Engineer: The target is a BrnT family toxin from Sphaerochaeta: MYTWDPEKSKKNKKKHGFSFEDIADVFDDPNLLDWADWEHSTLEETRYQCIGRHGIYLVIMIAYTDRNGVIRIISAREASPREKKAYYEYEEKRR

The starting nanobody is: QVQLQESGGGLVQAGGSLRLSCTTSGLPASRLTVSWFRQAPGEEREFVGAINGAFGRTDYADSVKGRFTISRDNAKNTFYLQMNSLKTEDTAVYYCAARGGPISYDEEDYDYWGQGTQVTVSS

The two are predicted to dock like this:
């Protein structure tokens, strides 16, 4: 179950070429590389980041929170070269 | 500032078991990625395995896969390395290391380190 701010999703599509709905399938990646983002977390709410595939060729970085089992997508962009390297190493080790 | 403290090292016979602990402070364990590294005398430090505290996802070096298990108890801010079926080549100083990013296999990506705990496996 996913949720997001509709205005942020529209801005994301304008800026990066995909809405949050377009890339929500990233969370279904069996090789999803995820972690807590301690720098942007508060005492009351932990923020998370993940890197995963959308289709064969896109590797997407998503920032999100988890509210009672519902993932709230905050932002999504194509992963940086360094982030892609981390994802590919993780994916390779898990084969 | 994150601080790590290992415990549980010691002498054990081949085929035996040990459990190492890594207690964290400064941040909740649920916000940390922790890896175990080890260094035998005269060798370079090598990756053993990792866990993210948030989701409990793990990965292991091939040399320990199936024998070692990493777990965590976020309520105790502690990570564990359960070592079973120990071999003499597992003799090393074991270190826990922490970072605020994804699992990494490279020691230089980890910002915080424990002091190390000696594990000696006798034949």
């Amino acid at each position: 179950m996913y949720t997001w701010d509709p205005e942020k999703s529209k801005k994301n599509k304008k800026k990066h070429g995909f809405s949050f709905e377009d890339i929500a399938d990233v969370f279904d990646d069996p090789n999803l590389l995820d972690w807590a983002d301690w720098e942007h977390s508060t005492l009351e709410e932990t923020r998370y980041q993940c890197i995963g595939r959308h289709g064969i060729y896109l590797v997407i970085m998503i920032a999100y929170t988890d509210r009672n089992g519902v993932i709230r997508i905050i932002s999504a962009r194509e992963a940086s070269p360094r982030e892609k390297k981390a994802y590919y190493e993780y994916e390779e080790k898990r084969r | 500032q994150v601080q790590l403290q290992e415990s549980g090292g010691g002498l054990v016979q081949a085929g035996g078991s040990l459990r190492l602990s890594c207690t964290t402070s400064g941040l909740p364990a649920s916000r940390l990625t922790v890896s175990w590294f080890r260094q035998a005398p005269g060798e370079e430090r090598e990756f053993v395995g990792a866990i993210n505290g948030a989701f409990g996802r793990t990965d292991y070096a091939d040399s320990v896969k199936g024998r070692f298990t990493i777990s965590r108890d976020n309520a105790k801010n502690t990570f564990y390395l359960q070592m079973n079926s120990l071999k003499t080549e597992d003799t090393a100083v074991y270190y826990c290391a922490a970072r605020g990013g994804p699992i990494s296999y490279d020691e230089e990506d980890y910002d915080y380190w424990g002091q190390g705990t000696q594990v000696t496996v006798s034949s």

Analyst: All structures and binding effects here come from computation, not from measurement.

Engineer: Numbering each chain sequentially, the first mutant combines F55S in the binder's CDR2 with G100I in CDR3. F55 rests against target D34, W35 and Y48, while G100 only grazes target W35, A36 and W38. What happens?

Analyst: The result is a large predicted loss, and the mutant cannot be placed reliably on the target. Serine removes an aromatic surface, and isoleucine may crowd a space suited to glycine, but either could be responsible. The starting design remains the reference.

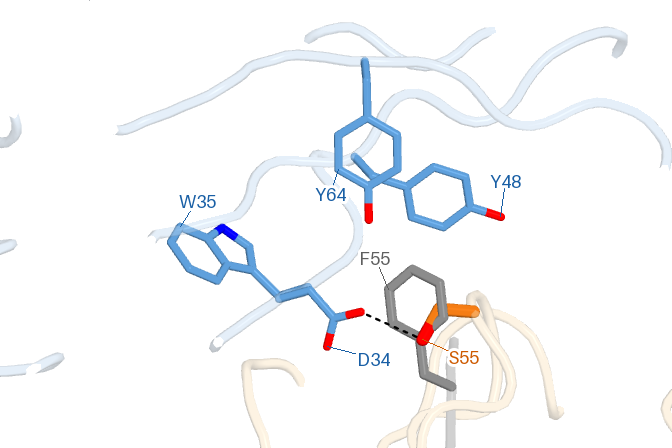
Binder mutation F55S beside target D34, W35, Y48 and Y64, with the old side chain gray, the new one orange and target residues blue. Each close-up shows one of several predicted models, with close polar atoms joined by dashes; the text goes by what most predictions agree on, which may be fewer bonds.

Engineer: What about G100L with G101W? Both glycines lightly brush target W35, and G100 also skims A36 and W38.

Analyst: That pair is predicted to be very damaging and is dropped. No dependable binding geometry emerges. This stretch of CDR3 may need glycine's small size or backbone freedom, though the two mutations are not separated.

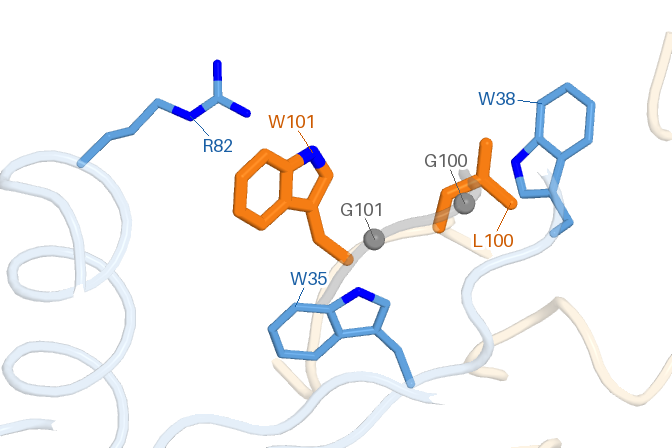
Binder mutations G100L and G101W with target W35, W38 and R82.

Engineer: Next come R31G in CDR1 and P102Y in CDR3. R31 contacts target A36, W38 and S41 and hydrogen-bonds to the backbone of T42. P102 sits against target L33 and W35.

Analyst: The predicted effect is positive, and this mutant becomes the reference. Y102 keeps proline's partners, reaches target A86 and hydrogen-bonds to target R82, while G31 retains only faint contact with A36 and W38. Elsewhere, binder D59 meets target K93, and binder N52 loses its hydrogen bond to the side chain of target D34. The tyrosine ring plausibly covers more of the target, but removing the arginine could also contribute.

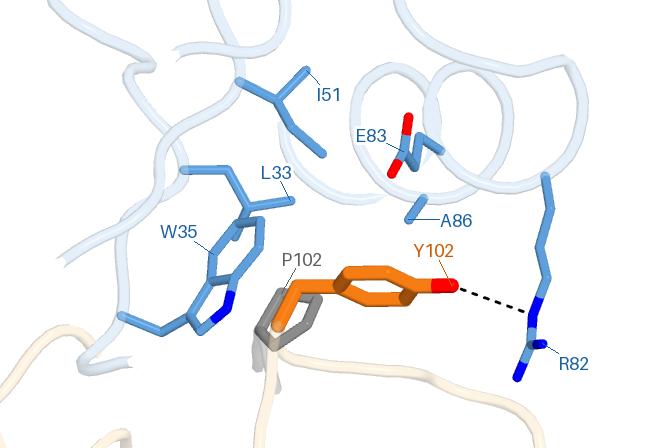
Binder mutation P102Y among target L33, W35, R82 and A86.

Engineer: So Y102 now touches target L33, W35 and A86 and bonds to R82. How does Y102W compare?

Analyst: It brings a predicted gain and is carried forward. Tryptophan lies against target L33 and W35 on a strand and R82, E83 and A86 on a helix. The hydrogen bond to R82 goes, as does the contact between binder D59 and target K93. The broader ring probably more than compensates by filling the space between strand and helix.

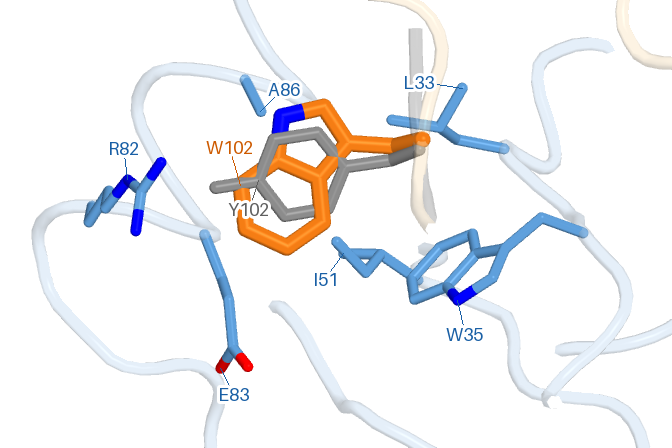
Binder mutation Y102W among target L33, W35, R82, E83 and A86.

Engineer: Suppose A54L in CDR2 comes with W102P. In the reference, A54 touches target A36, and W102 spans that strand and helix.

Analyst: Together they are predicted to be very harmful, so neither is kept. Proline holds on to target L33, W35 and A86 but gives up R82 and E83. L54 meets target Y48 and makes a backbone hydrogen bond to D34. The binder also shifts: despite some new contacts, its F55 leaves target W35 and Y48, and its R57 loses a salt bridge to D34. Losing the tryptophan is a likely cost, although leucine may help displace CDR2.

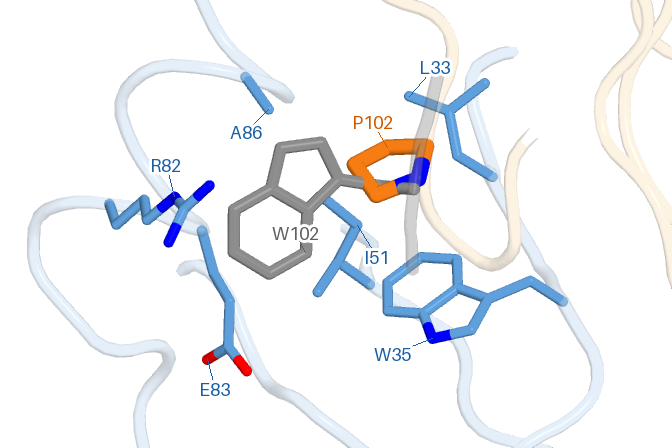
Binder mutation W102P with target L33, W35, R82, E83 and A86.

Engineer: Binder R57, in CDR2, leans on target D34 and forms that salt bridge. What does R57V do?

Analyst: Its predicted effect is strongly negative, with no trustworthy placement of the binder. Valine is short and uncharged, so it cannot pair with aspartate. That suggests the salt bridge helps anchor CDR2, and R57 stays.

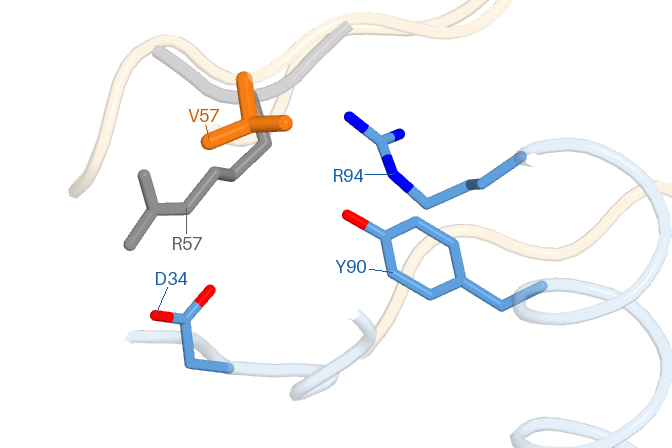
Binder mutation R57V, overlaid on the reference pose, with target D34, Y90 and R94.

Engineer: And G31D with G101S? G31 is only just in touch with target A36 and W38, and G101 with W35.

Analyst: This gives a predicted loss, so both glycines remain. D31 makes fuller contact with target W38, but binder P28 loses its own contact with that ring. S101 still only grazes W35, and binder D106 ends up near target E89, another negative charge. Disturbed CDR1 packing or charge repulsion could explain it, and neither mutation can be blamed alone.

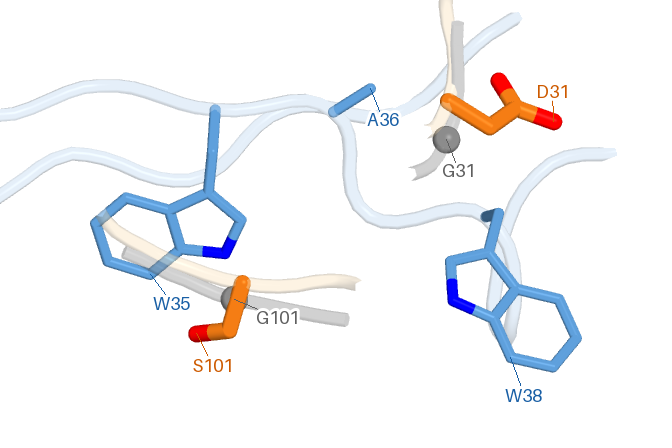
Binder mutations G31D and G101S near target W35, A36 and W38.

Engineer: What if F55L is made alone, replacing the ring that lies against target D34, W35 and Y48?

Analyst: It is predicted to be highly damaging, and the reference stands. The modelled complex is too uncertain to assign new contacts. Since leucine is also hydrophobic, I infer that this site needs the flat shape or reach of an aromatic ring.

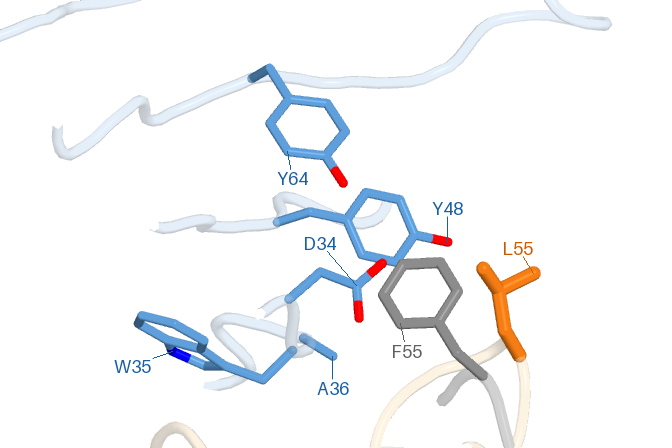
Binder mutation F55L, overlaid on the reference pose, with target D34, W35, A36, Y48 and Y64.

Engineer: Back in CDR3, W102 contacts target L33, W35, R82, E83 and A86. How does W102F fare?

Analyst: The predicted loss is large, so tryptophan is retained. Phenylalanine keeps the same partners except E83. It may fill the site less completely, and it lacks the hydroxyl that tyrosine could offer R82. Still, so modest a change in contacts only partly explains the size of the loss.

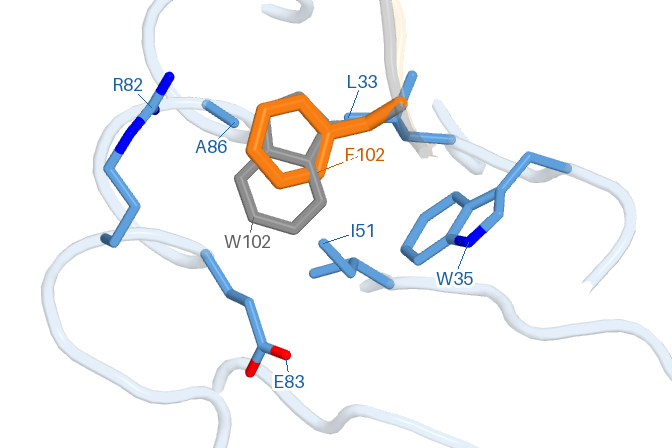
Binder mutation W102F among target L33, W35, R82, E83 and A86.

Engineer: F55R puts a positive charge where the binder's ring meets target D34, W35 and Y48. What is the effect?

Analyst: It is predicted to be severely harmful and is not adopted. R55 forms a salt bridge with target D34 but loses W35 and Y48, which binder A54 now touches instead of A36. The salt bridges from binder R57 to target D34 and from binder D109 to target R82 both disappear. The new arginine seems to take over R57's partner while sacrificing the aromatic packing.

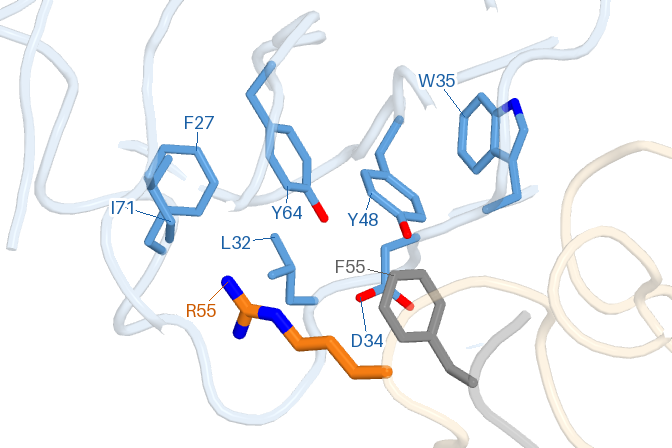
Binder mutation F55R with target residues including D34, W35, Y48 and Y64.

Engineer: In CDR1, P28 rests on target W38. What about P28V?

Analyst: The predicted effect is heavily negative, and no convincing bound arrangement is found. Proline stays. Its ring may both fit against the tryptophan and hold the loop in shape, a restraint that valine cannot reproduce.

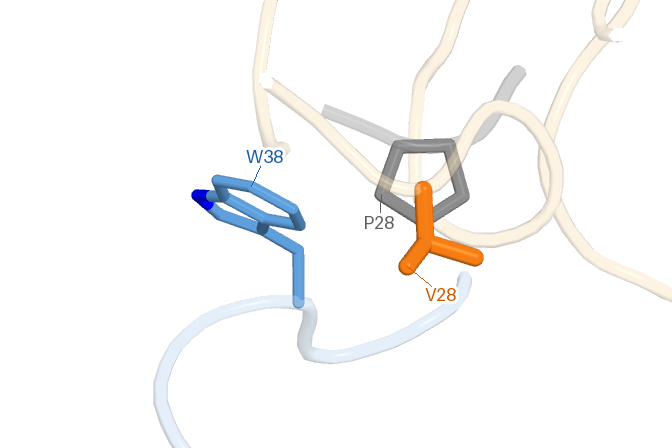
Binder mutation P28V beside target W38.

Engineer: And if that same proline against target W38 becomes glycine, P28G?

Analyst: That is also a large predicted loss, leaving the reference unchanged. G28 hardly reaches W38, and the binder moves. Its L27 loses target W38 and its F55 loses W35, while A54 and F55 find other partners. Together with the valine result, this suggests that proline's shape and rigidity help position more than CDR1 alone.

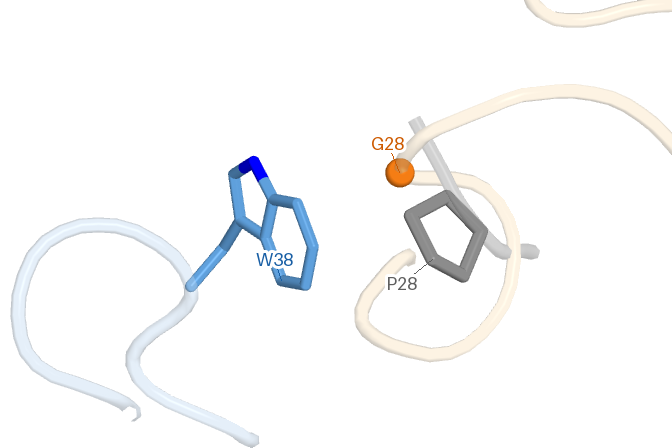
Binder mutation P28G beside target W38.

Engineer: Binder Y105, in CDR3, lies along target helix residues E89, Y90 and K93. What follows from Y105F?

Analyst: The mutation is predicted to be harmful and is set aside. F105 keeps only the contact with K93. The hydroxyl may help seat the ring against E89 and Y90, although no specific hydrogen bond is predicted for it.

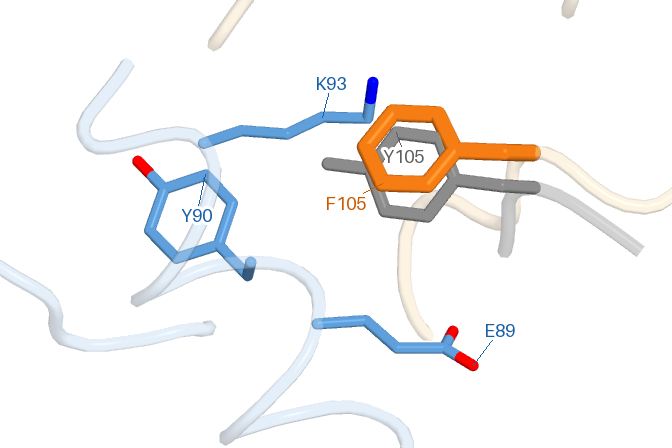
Binder mutation Y105F with target E89, Y90 and K93.

Engineer: How about Y105E, exchanging the ring on target E89, Y90 and K93 for an acid?

Analyst: Here the predicted loss is large, and tyrosine remains. E105 forms a salt bridge with target K93, as does binder D59, but the contacts with E89 and Y90 are gone. Charge pairing apparently cannot replace the ring's coverage of the helix, which fits the milder loss with phenylalanine.

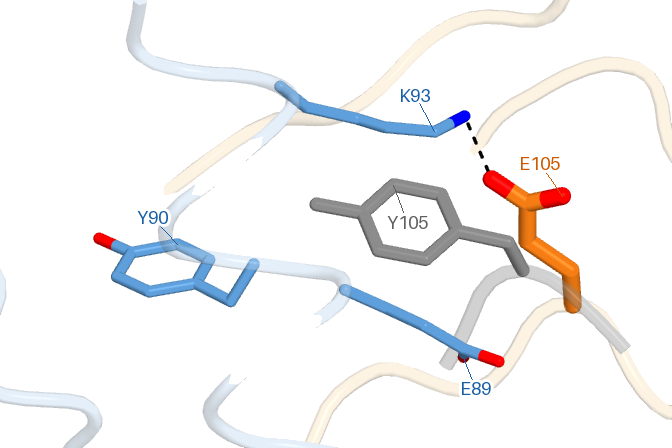
Binder mutation Y105E with target E89, Y90 and K93.

Engineer: Binder L27 in CDR1 also sits against target W38. What does L27R give?

Analyst: It is predicted to be advantageous and becomes the reference. R27 lies against W38 as leucine does, so the contacts do not explain the gain. Arginine can place its positive charge over an aromatic ring, but that is only a possibility here.

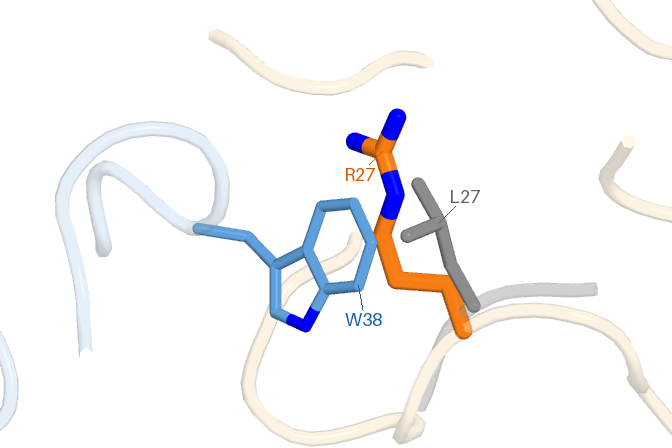
Binder mutation L27R beside target W38.

Engineer: With R27 now resting on target W38, what happens with R27S?

Analyst: The predicted effect is negative, so arginine is kept. Serine makes only glancing contact with W38. It is probably too short to cover a ring that both leucine and arginine reach.

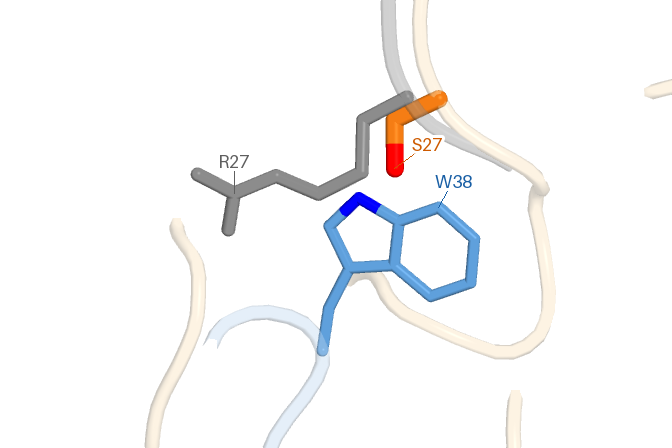
Binder mutation R27S beside target W38.

Engineer: Which design comes out best overall?

Analyst: The one carrying L27R, R31G and P102W relative to the start. It shows a large predicted gain over the starting nanobody, and its interface is modelled with confidence.

Its sequence is: QVQLQESGGGLVQAGGSLRLSCTTSGRPASGLTVSWFRQAPGEEREFVGAINGAFGRTDYADSVKGRFTISRDNAKNTFYLQMNSLKTEDTAVYYCAARGGWISYDEEDYDYWGQGTQVTVSS

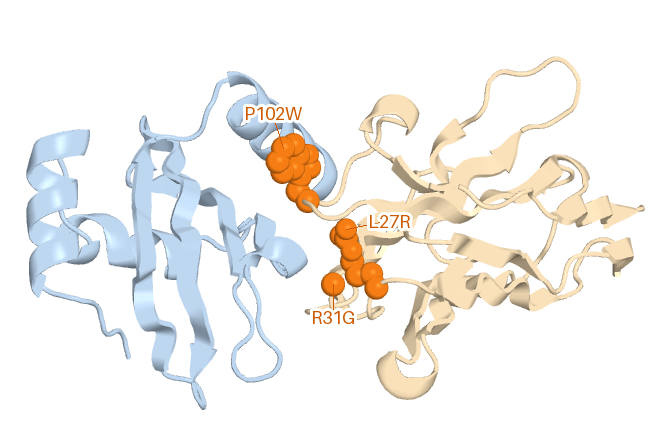
The whole final complex, with the target pale blue, the binder pale orange and the side chains that differ from the start as orange spheres.

Engineer: What does this target want from a binder?

Analyst: The predictions favor aromatic side chains at the main contact points. Binder position 102 does best with tryptophan, bridging target L33 and W35 to R82, E83 and A86. Position 55 prefers phenylalanine against target D34, W35 and Y48, and position 105 prefers tyrosine along target E89, Y90 and K93.

Around these, they favor binder R57 paired with target D34, and proline at 28 with a long side chain at 27, arginine being the best tried, against target W38. Binder N52 also bonds to the backbone of target D34, and binder D109 pairs with target R82, though neither is tested by mutation.

They argue against shrinking the aromatic residues, trading them for salt bridges, or replacing P28 or R57. Keeping glycine at binder positions 31, 100 and 101 also looks safest, although that evidence comes only from paired mutations.